Scientist: The site has a tryptophan on one of its strands, offering a broad aromatic face to a binder. The target is a GGDEF domain-containing protein from Halanaerobium saccharolyticum, and the binder is a 94-residue minibinder.

Target: MPENLNTEINNFFQADITDNPADILESNKLCRGETFECGPMTFSSIYSLEKRRSKRNNKDIYLVHLKINGTPSPDKLTKAEKILRNTVNKNLRENDVITRWKPRYYLILLVDIVPAVVDKILKRIRNIYNDNFPPAETSISYSYQKI

Starting binder: SIDYEKILKELNERLEKLPDIFYAKHPGEGSSYTEELLNKAEDLHSIYFIFILDLMEKSEEEIKKFIKNFEKAVKALEKEDLEEFKKAKKAIEN

Computed backbone of the complex, before any changes:
């Protein structure tokens, strides 16, 4: 066996105490790490299931609503919604759920999340979205509630 | 029979119009007063979504109580009466 195996074993021994776990190798399946997007009825069912799970586990869940503000043309709204969905996928986890409730209005379910991190993640999503557009053209706002 | 989902949808449509109304009534540079009104409207909107997602678990009495207090909260924001809004919001949460 090649000597590289011993180096990998040594890295695993060190990685257990760091922020670099062995699941990096599993994350090479990046296509599976996307935030789950679904329709409003599926979202409602997931919300009900996760609410029951969270009460049993004594973990907090958050309902987030995101709103696209501004007066974009139909073409620009389509682009803005695509950018928003891409931004969410890059910044939320595979267990988090998003739905387009109706044009401009999105709901997100954040499950198994530390409360101190919720606002930070949402501010990051807002800032990334807003950097794609002139401020007067479109922006997003959000509000969230603990379930 | 009473279609509670329709009533809630109509009240929510009134709520959704408020940001544009506030900007029209308070033109000029953004103010902390206008931002406070907008934040209250967004908070009430989140409360609406939670109630809708939980609607199948609600009794008729809970739905009637929510509609009554939600309408009071929307009317308070339409009048820009933040004290009345605070009371209505507290009644929803209790």
């Amino acid at each position: 066996m090649p000597e590289n195996l011993n180096t990998e074993i040594n890295n695993f021994f060190q990685a257990d105490i760091t922020d670099n776990p062995a699941d990096i190798l599993e994350s090479n399946k990046l296509c599976r790490g996307e935030t789950f997007e679904c329709g409003p009825m599926t979202f409602s069912s997931i919300y009900s299931l996760e609410k029951r799970r969270s009460k049993r586990n004594n973990k907090d869940i958050y309902l987030v609503h995101l709103k696209i503000n501004g007066t974009p043309s139909p073409d620009k709204l389509t682009k803005a919604e695509k950018i928003l969905r891409n931004t969410v996928n890059k910044n939320l986890r595979e267990n988090d759920v998003i739905t387009r409730w109706k044009p401009r209005y999105y709901l997100i379910l954040l499950v198994d999340i530390v409360p101190a991190v919720v606002d930070k993640i949402l501010k990051r999503i807002r800032n990334i979205y807003n950097d794609n557009f002139p401020p007067a053209e479109t922006s997003i706002s959000y509000s969230y509630q603990k379930i | 029979s009473i279609d509670y989902e329709k009533i809630l949808k109509e009240l929510n449509e009134r709520l959704e119009k408020l940001p544009d109304i506030f900007y029209a009534k308070h033109p000029g540079e953004g103010s902390s007063y206008t931002e406070e009104l907008l934040n209250k409207a967004e908070d009430l909107h989140s409360i609406y979504f939670i109630f809708i997602l939980d609607l199948m678990e609600k009794s008729e009495e809970e739905i009637k109580k929510f509609i009554k207090n939600f309408e009071k909260a929307v009317k308070a924001l339409e009048k820009e009466d933040l004290e009345e809004f605070k009371k209505a919001k507290k009644a929803i949460e209790n």

How do they meet?

Colleague: Nothing here is measured in a lab: the structures are computed, and each effect is judged from the predicted interface. The binder's second helix lies across the target's strands, including that tryptophan, Trp101, and reaches a helix bearing Tyr47 and Lys51. Each step modifies the best design so far, with replacements numbered along the binder.

Scientist: Is F49M+L53R+E57N predicted to hold onto the target as well as the start?

Colleague: No, far less well, and no reliable pose emerges. The binder's Phe49 and Leu53 originally share the target's Trp101, while Glu57 pairs with its Lys51. Putting charge into a hydrophobic patch may hurt, but the three effects cannot be separated.

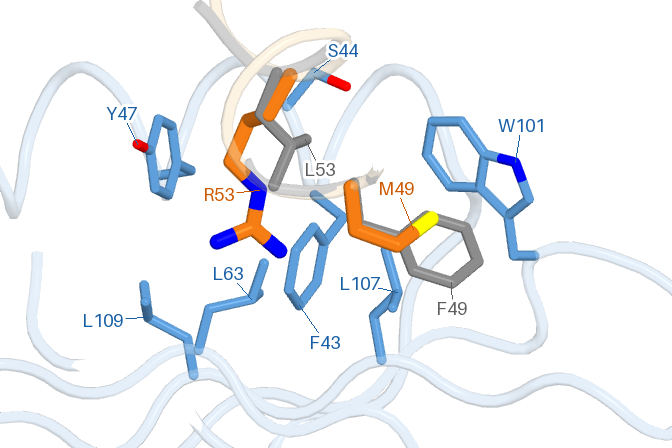
L53R and F49M near the target's Tyr47, Leu63 and Trp101, with old side chains gray, new ones orange and target residues blue. These views use one predicted model apiece and draw its polar contacts as dashes; the text follows the consensus of the predictions, so the two can differ.

Scientist: Where does E42I+H45E land in the predictions?

Colleague: Far above the start, so both replacements are kept. Binder position 42 trades a hydrogen bond to the target's His65 for packing against His65, Ser141, Tyr142 and Ser143. Position 45 leaves the target's Tyr105, stays against His65 and gains a salt bridge to Lys67. Either the broader packing or the charge pairing could be responsible.

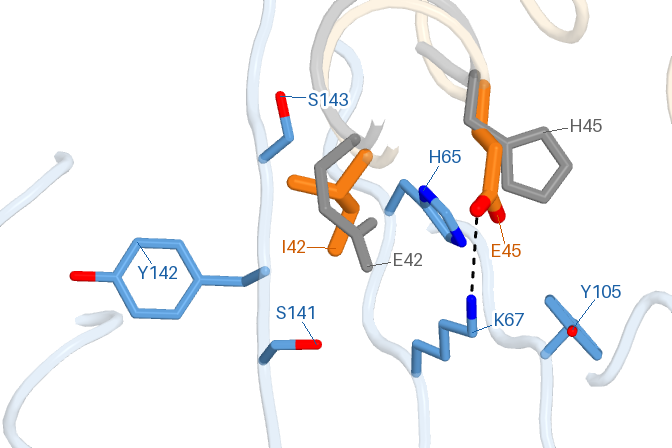
E42I and H45E with the target's His65, Lys67 and Ser141 through Ser143.

Scientist: What affinity change is expected for L82I?

Colleague: None to speak of, and it is not adopted. This position is on the binder's fourth helix, where neither side chain makes lasting contact with the target.

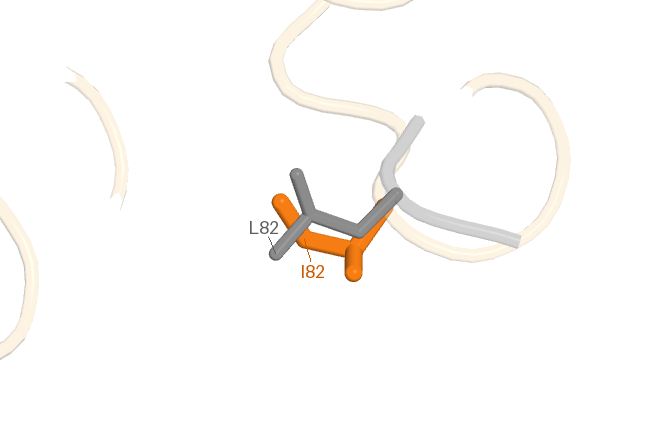
L82I, with no target residue near enough to draw.

Scientist: Would you rate S46L positive, negative or null for predicted affinity?

Colleague: Positive, most likely, and it carries forward. The binder's serine hydrogen-bonds to the target's Ser143. Leucine gives that up to nestle among Leu63, His65, Ser143, Tyr144 and Gln145. Covering this stretch of sheet seems worth more than the polar bond.

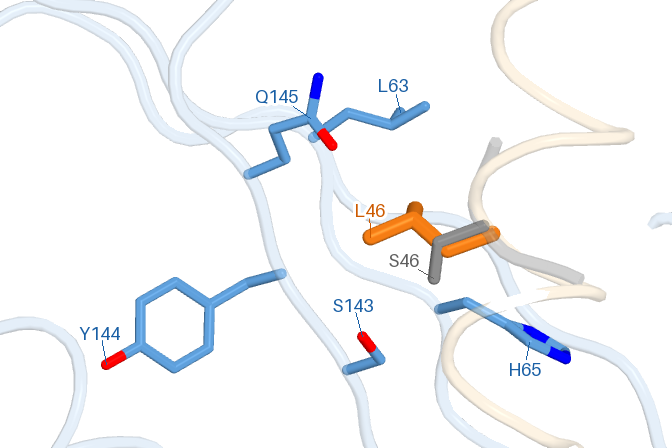
S46L among the target's Leu63, His65 and Ser143 through Gln145.

Scientist: Does F49M+L53E enhance predicted binding?

Colleague: No, it greatly reduces it, and the binder docks differently. Met49 keeps the target's Trp101 but leaves His65 and Leu107 for Pro40, Met41 and Ser44. Glu53 abandons leucine's packing and hydrogen-bonds to the target's Ser45. A carboxylate probably suits the original hydrophobic patch poorly, though methionine may contribute.

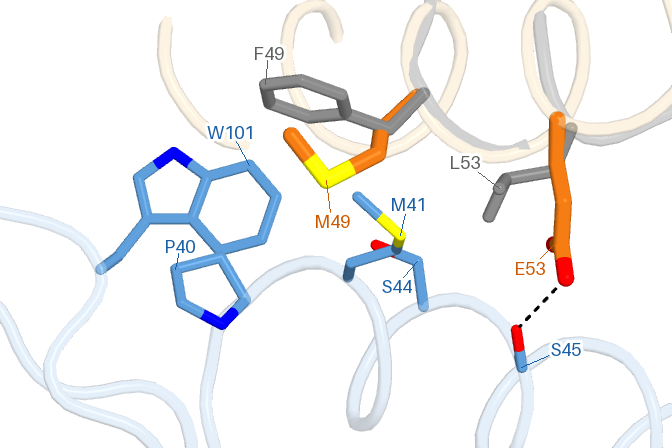
F49M and L53E with the target's Pro40, Met41, Ser44, Ser45 and Trp101.

Scientist: Is modelled binding impaired by L46G+I52V?

Colleague: Yes, severely. Glycine only grazes the target's His65 and Gln145, and valine hardly reaches Trp101, where isoleucine rested. Both remove hydrophobic surface, and glycine may also loosen the binder's helix.

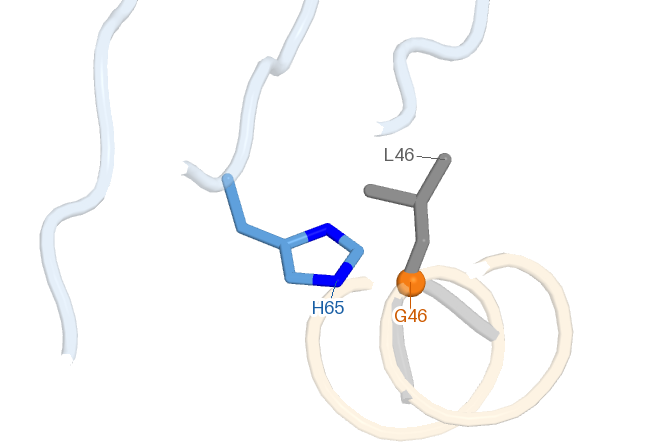
L46G beside the target's His65.

Scientist: Should L53A+D54M hold on as well as the best design so far?

Colleague: No, the predicted hold is much weaker, with no trustworthy pose. Alanine is presumably too short to fill leucine's place among the target's Phe43, Tyr47, Leu63 and Trp101. Methionine cannot reproduce the binder's Asp54 hydrogen bond to Tyr47 or its salt bridge to Lys51.

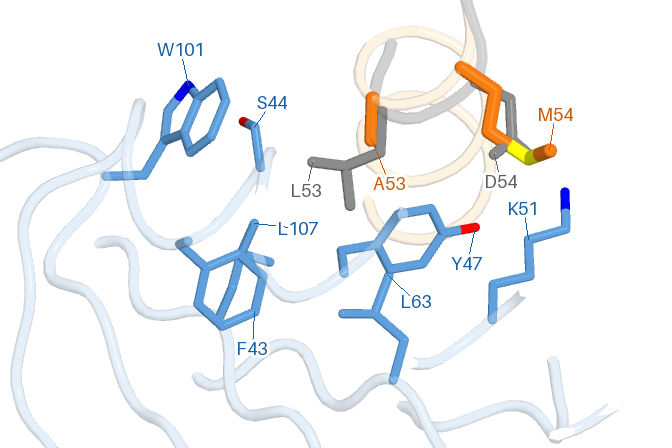
L53A and D54M near the target's Phe43, Tyr47, Lys51 and Trp101.

Scientist: Where is K9E+I42E predicted to land?

Colleague: Far below the best design so far. Binder position 9 has no stable target contact either way. At 42, isoleucine's spread across the strands gives way to a hydrogen bond with the target's Ser141, and the binder's Glu45 loses its hydrogen bond to His65. That makes I42E the likelier cause.

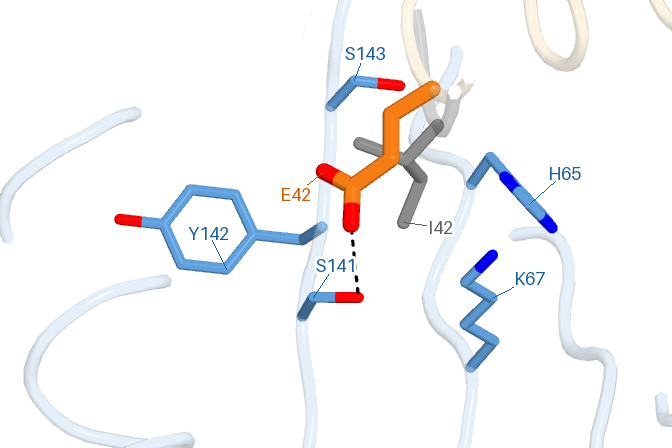
I42E with the target's His65, Lys67 and Ser141 through Ser143.

Scientist: What is the expected affinity change for D20V+E45H+F49R?

Colleague: A large decrease, and the model cannot place the binder confidently. Its Asp20 only brushes the target's Thr71 beforehand, so I suspect the others more. Histidine gives up the negative charge facing the target's Lys67, and arginine replaces a ring lying against His65, Trp101 and Leu107.

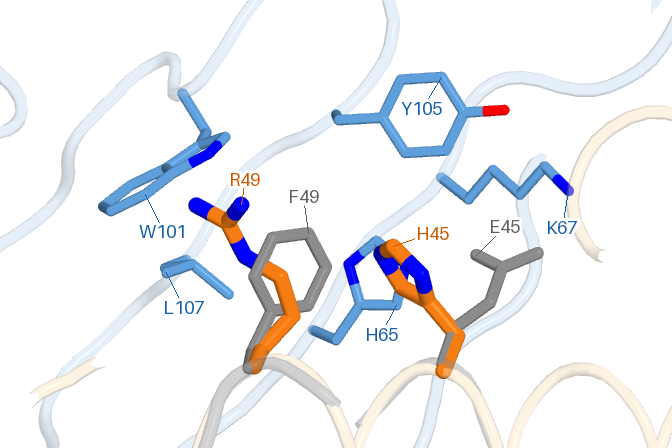
F49R and E45H near the target's His65, Lys67, Trp101 and Leu107.

Scientist: How do the predictions rate L53H+D54E?

Colleague: Negative, most likely, with a shifted pose. His53 hydrogen-bonds to the target's Ser44 and keeps Tyr47, but loses Phe43, Leu63 and Trp101. Glu54 retains the Lys51 salt bridge while letting go of Tyr47. New contacts from the binder's first helix, including Asp20 with the target's Arg104, apparently do not compensate.

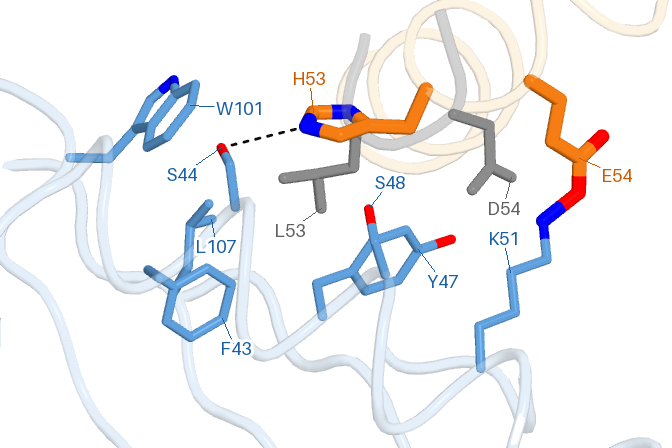
L53H and D54E with the target's Ser44, Tyr47, Lys51 and Trp101.

Scientist: Is L46I+F49N+L53W expected to enhance binding?

Colleague: No, predicted binding falls sharply, and no dependable pose remains. Three binder residues that cover the target's Leu63, His65 and Trp101 change together. Altered branching at 46, polarity at 49 or crowding at 53 could each matter.

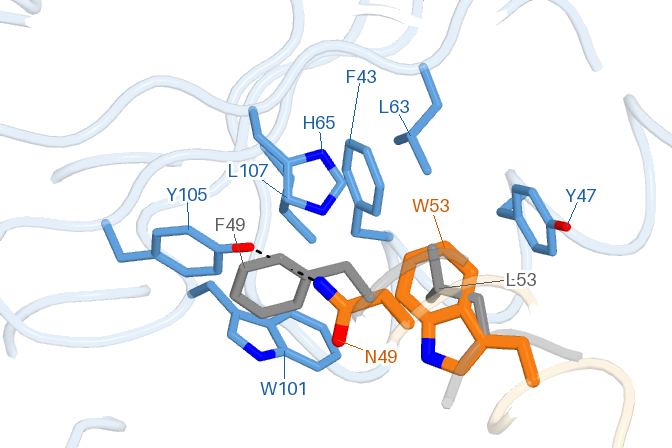
L53W and F49N near the target's Tyr47, Leu63, His65 and Trp101.

Scientist: Does K9E alone impair predicted binding?

Colleague: No, it is preserved, and the design stays as it is. Neither residue engages the target consistently. This points to I42E as the source of the earlier K9E+I42E loss.

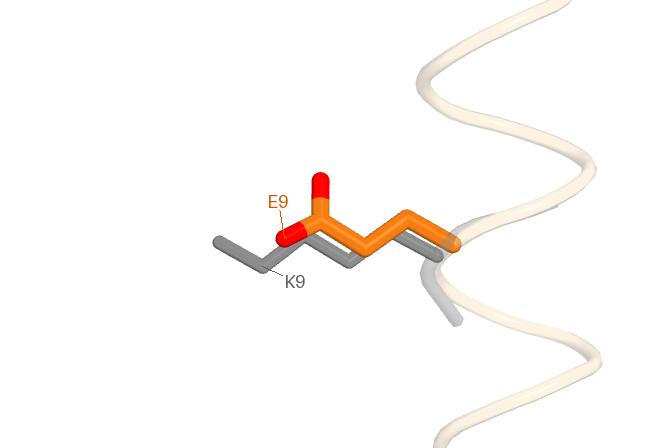
K9E, with no target residue within drawing range.

Scientist: Does P27I+L46S hold on as well in the model?

Colleague: No, much less well. Neither proline nor isoleucine at binder position 27 makes steady target contact here. Ser46 regains its hydrogen bond to the target's Ser143 and touches Gln145, but leaves Leu63, His65 and Tyr144. That fits the preference for leucine seen with S46L, though P27I may add to the loss.

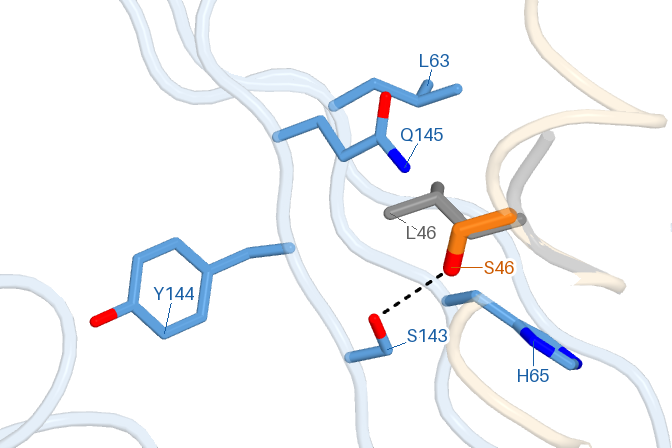
L46S with the target's Leu63, His65 and Ser143 through Gln145.

Scientist: Where do the predictions put E16M+E45L+L46M?

Colleague: Below the best design so far, and the pose moves. Met16 trades a salt bridge with the target's Lys102 for packing there and a backbone hydrogen bond to Tyr105. Leu45 rests on the target's His65 and Tyr105 but loses glutamate's bonds to His65 and Lys67. Met46 picks up the target's Val64 and leaves Tyr144 and Gln145. The losses seem to outweigh the gains.

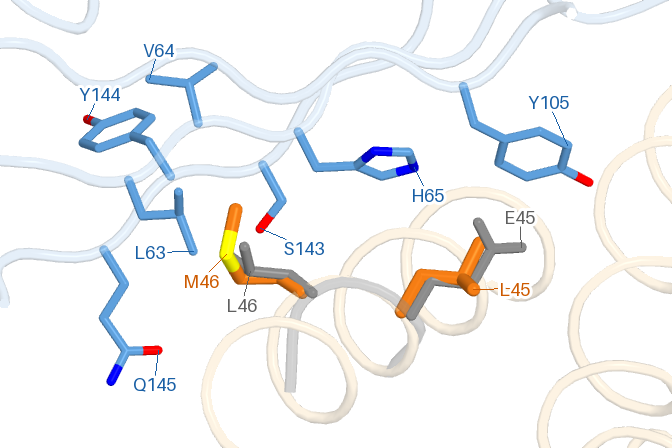
L46M and E45L with the target's Leu63 through His65, Tyr105 and Ser143.

Scientist: What affinity change would you expect from I42K+L46N+L53I?

Colleague: A large predicted decrease, without a credible pose. Lysine and asparagine put polar groups where the binder packs across the target's His65 and Ser143, and isoleucine reshapes the side chain facing Tyr47 and Trp101. Their individual costs are unknown.

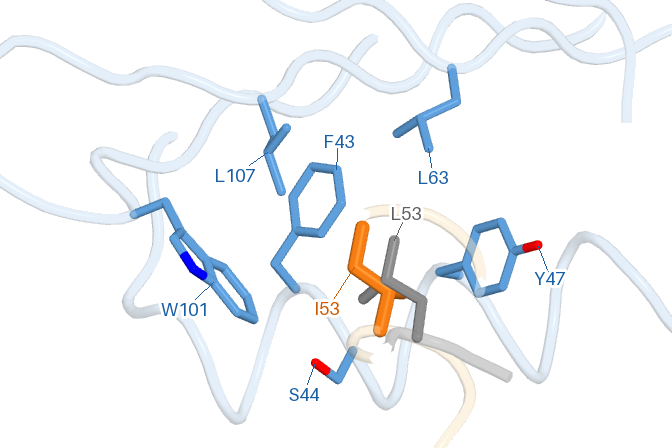
L53I near the target's Phe43, Tyr47, Leu63 and Trp101.

Scientist: Is I42E+E45F+L46F positive, negative or null in the model?

Colleague: Strongly negative, most likely. Glu42 hydrogen-bonds to the target's His65 and Ser143 but leaves Ser141 and Tyr142, and Phe45 touches His65 with no charge for Lys67. Phe46 keeps leucine's neighbours, yet the pose shifts and the binder's Leu53 loses the target's Trp101. The larger ring may displace the helix, but I42E is already suspect.

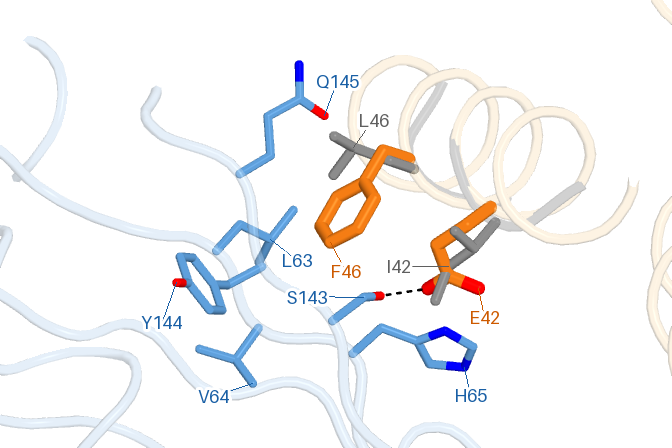
L46F and I42E with the target's Leu63 through His65 and Ser143 through Gln145.

Scientist: Does E16I+P27I+N39Q enhance modelled binding?

Colleague: Yes, and all three are kept. Ile16 stays against the target's Tyr105 without the Lys102 salt bridge. Two previously idle binder positions join in: Ile27 meets the target's Ala136, and Gln39 hydrogen-bonds to the backbone of Tyr142. The binder's Asp20 also pairs with the target's Lys67 and Arg104, and its Tyr23 meets Asn69, while Ile42 and Glu45 shed some packing. The wider footprint may explain the gain, but no single replacement can claim it.

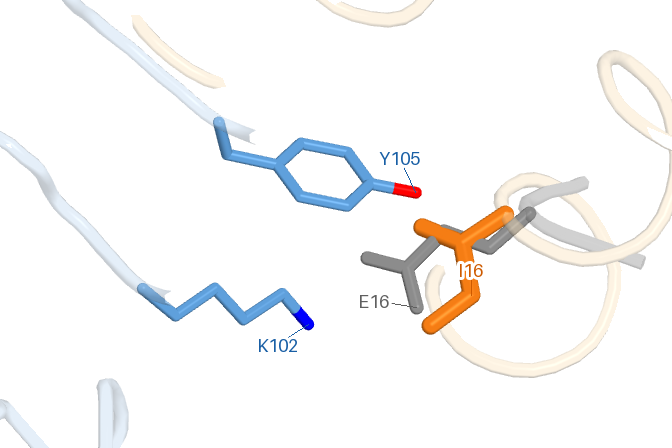
E16I with the target's Lys102 and Tyr105.

Scientist: Is predicted binding impaired by F49Y?

Colleague: No, it is preserved, so phenylalanine stays. Tyrosine still lies against the target's His65, Trp101 and Leu107, though no longer Tyr105. The ring seems to do the work, with no evident benefit from the hydroxyl.

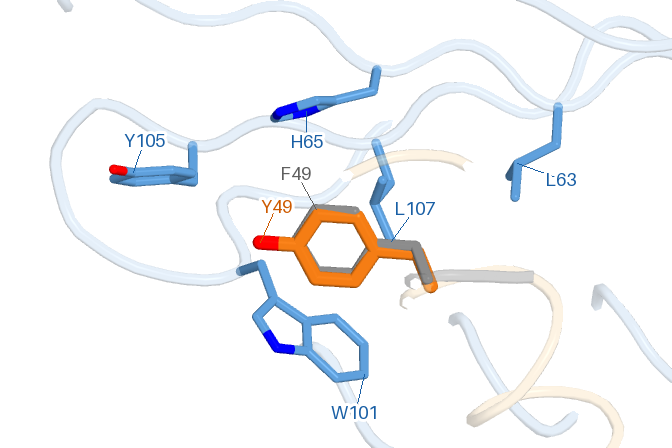
F49Y with the target's His65, Trp101, Tyr105 and Leu107.

Scientist: Which design comes out best overall?

Colleague: The one carrying E16I+P27I+N39Q+E42I+H45E+S46L. It has a confidently modelled interface and is predicted to bind far better than the start.

Final binder: SIDYEKILKELNERLIKLPDIFYAKHIGEGSSYTEELLQKAIDLELIYFIFILDLMEKSEEEIKKFIKNFEKAVKALEKEDLEEFKKAKKAIEN

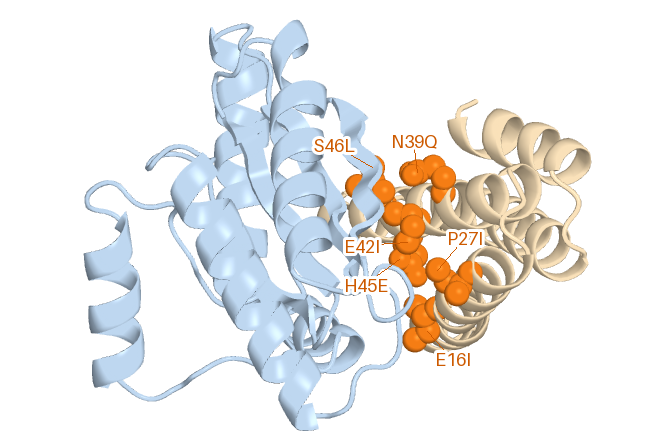
The final complex, with the target pale blue, the binder pale orange and side chains that differ from the start as orange spheres.

Scientist: So what does this target want from a binder?

Colleague: The predictions favor a hydrophobic stripe along the binder's second helix. That means isoleucine at 42 over the target's Ser141 and Tyr142, leucine at 46 between Leu63 and Gln145, phenylalanine or tyrosine at 49 against His65 and Trp101, and leucine at 53 between Tyr47 and Trp101.

Around that stripe, the favored design has polar partners: the binder's Glu45 for the target's His65, Asp43 for Ser143, Gln39 for the Tyr142 backbone, Asp54 and Glu57 for Lys51, and Asp20 for Lys67 and Arg104. The binder's Ile16, Tyr23 and Ile27 add packing from the first helix.

The predictions disfavor glutamate at 42, small side chains at 46, and charge at 49 or 53. Every variant that replaces Leu53 fares worse, although none changes it alone. Evidence is firmest for leucine at 46, while the replacements away from the interface at 9 and 82 make no appreciable predicted difference by themselves.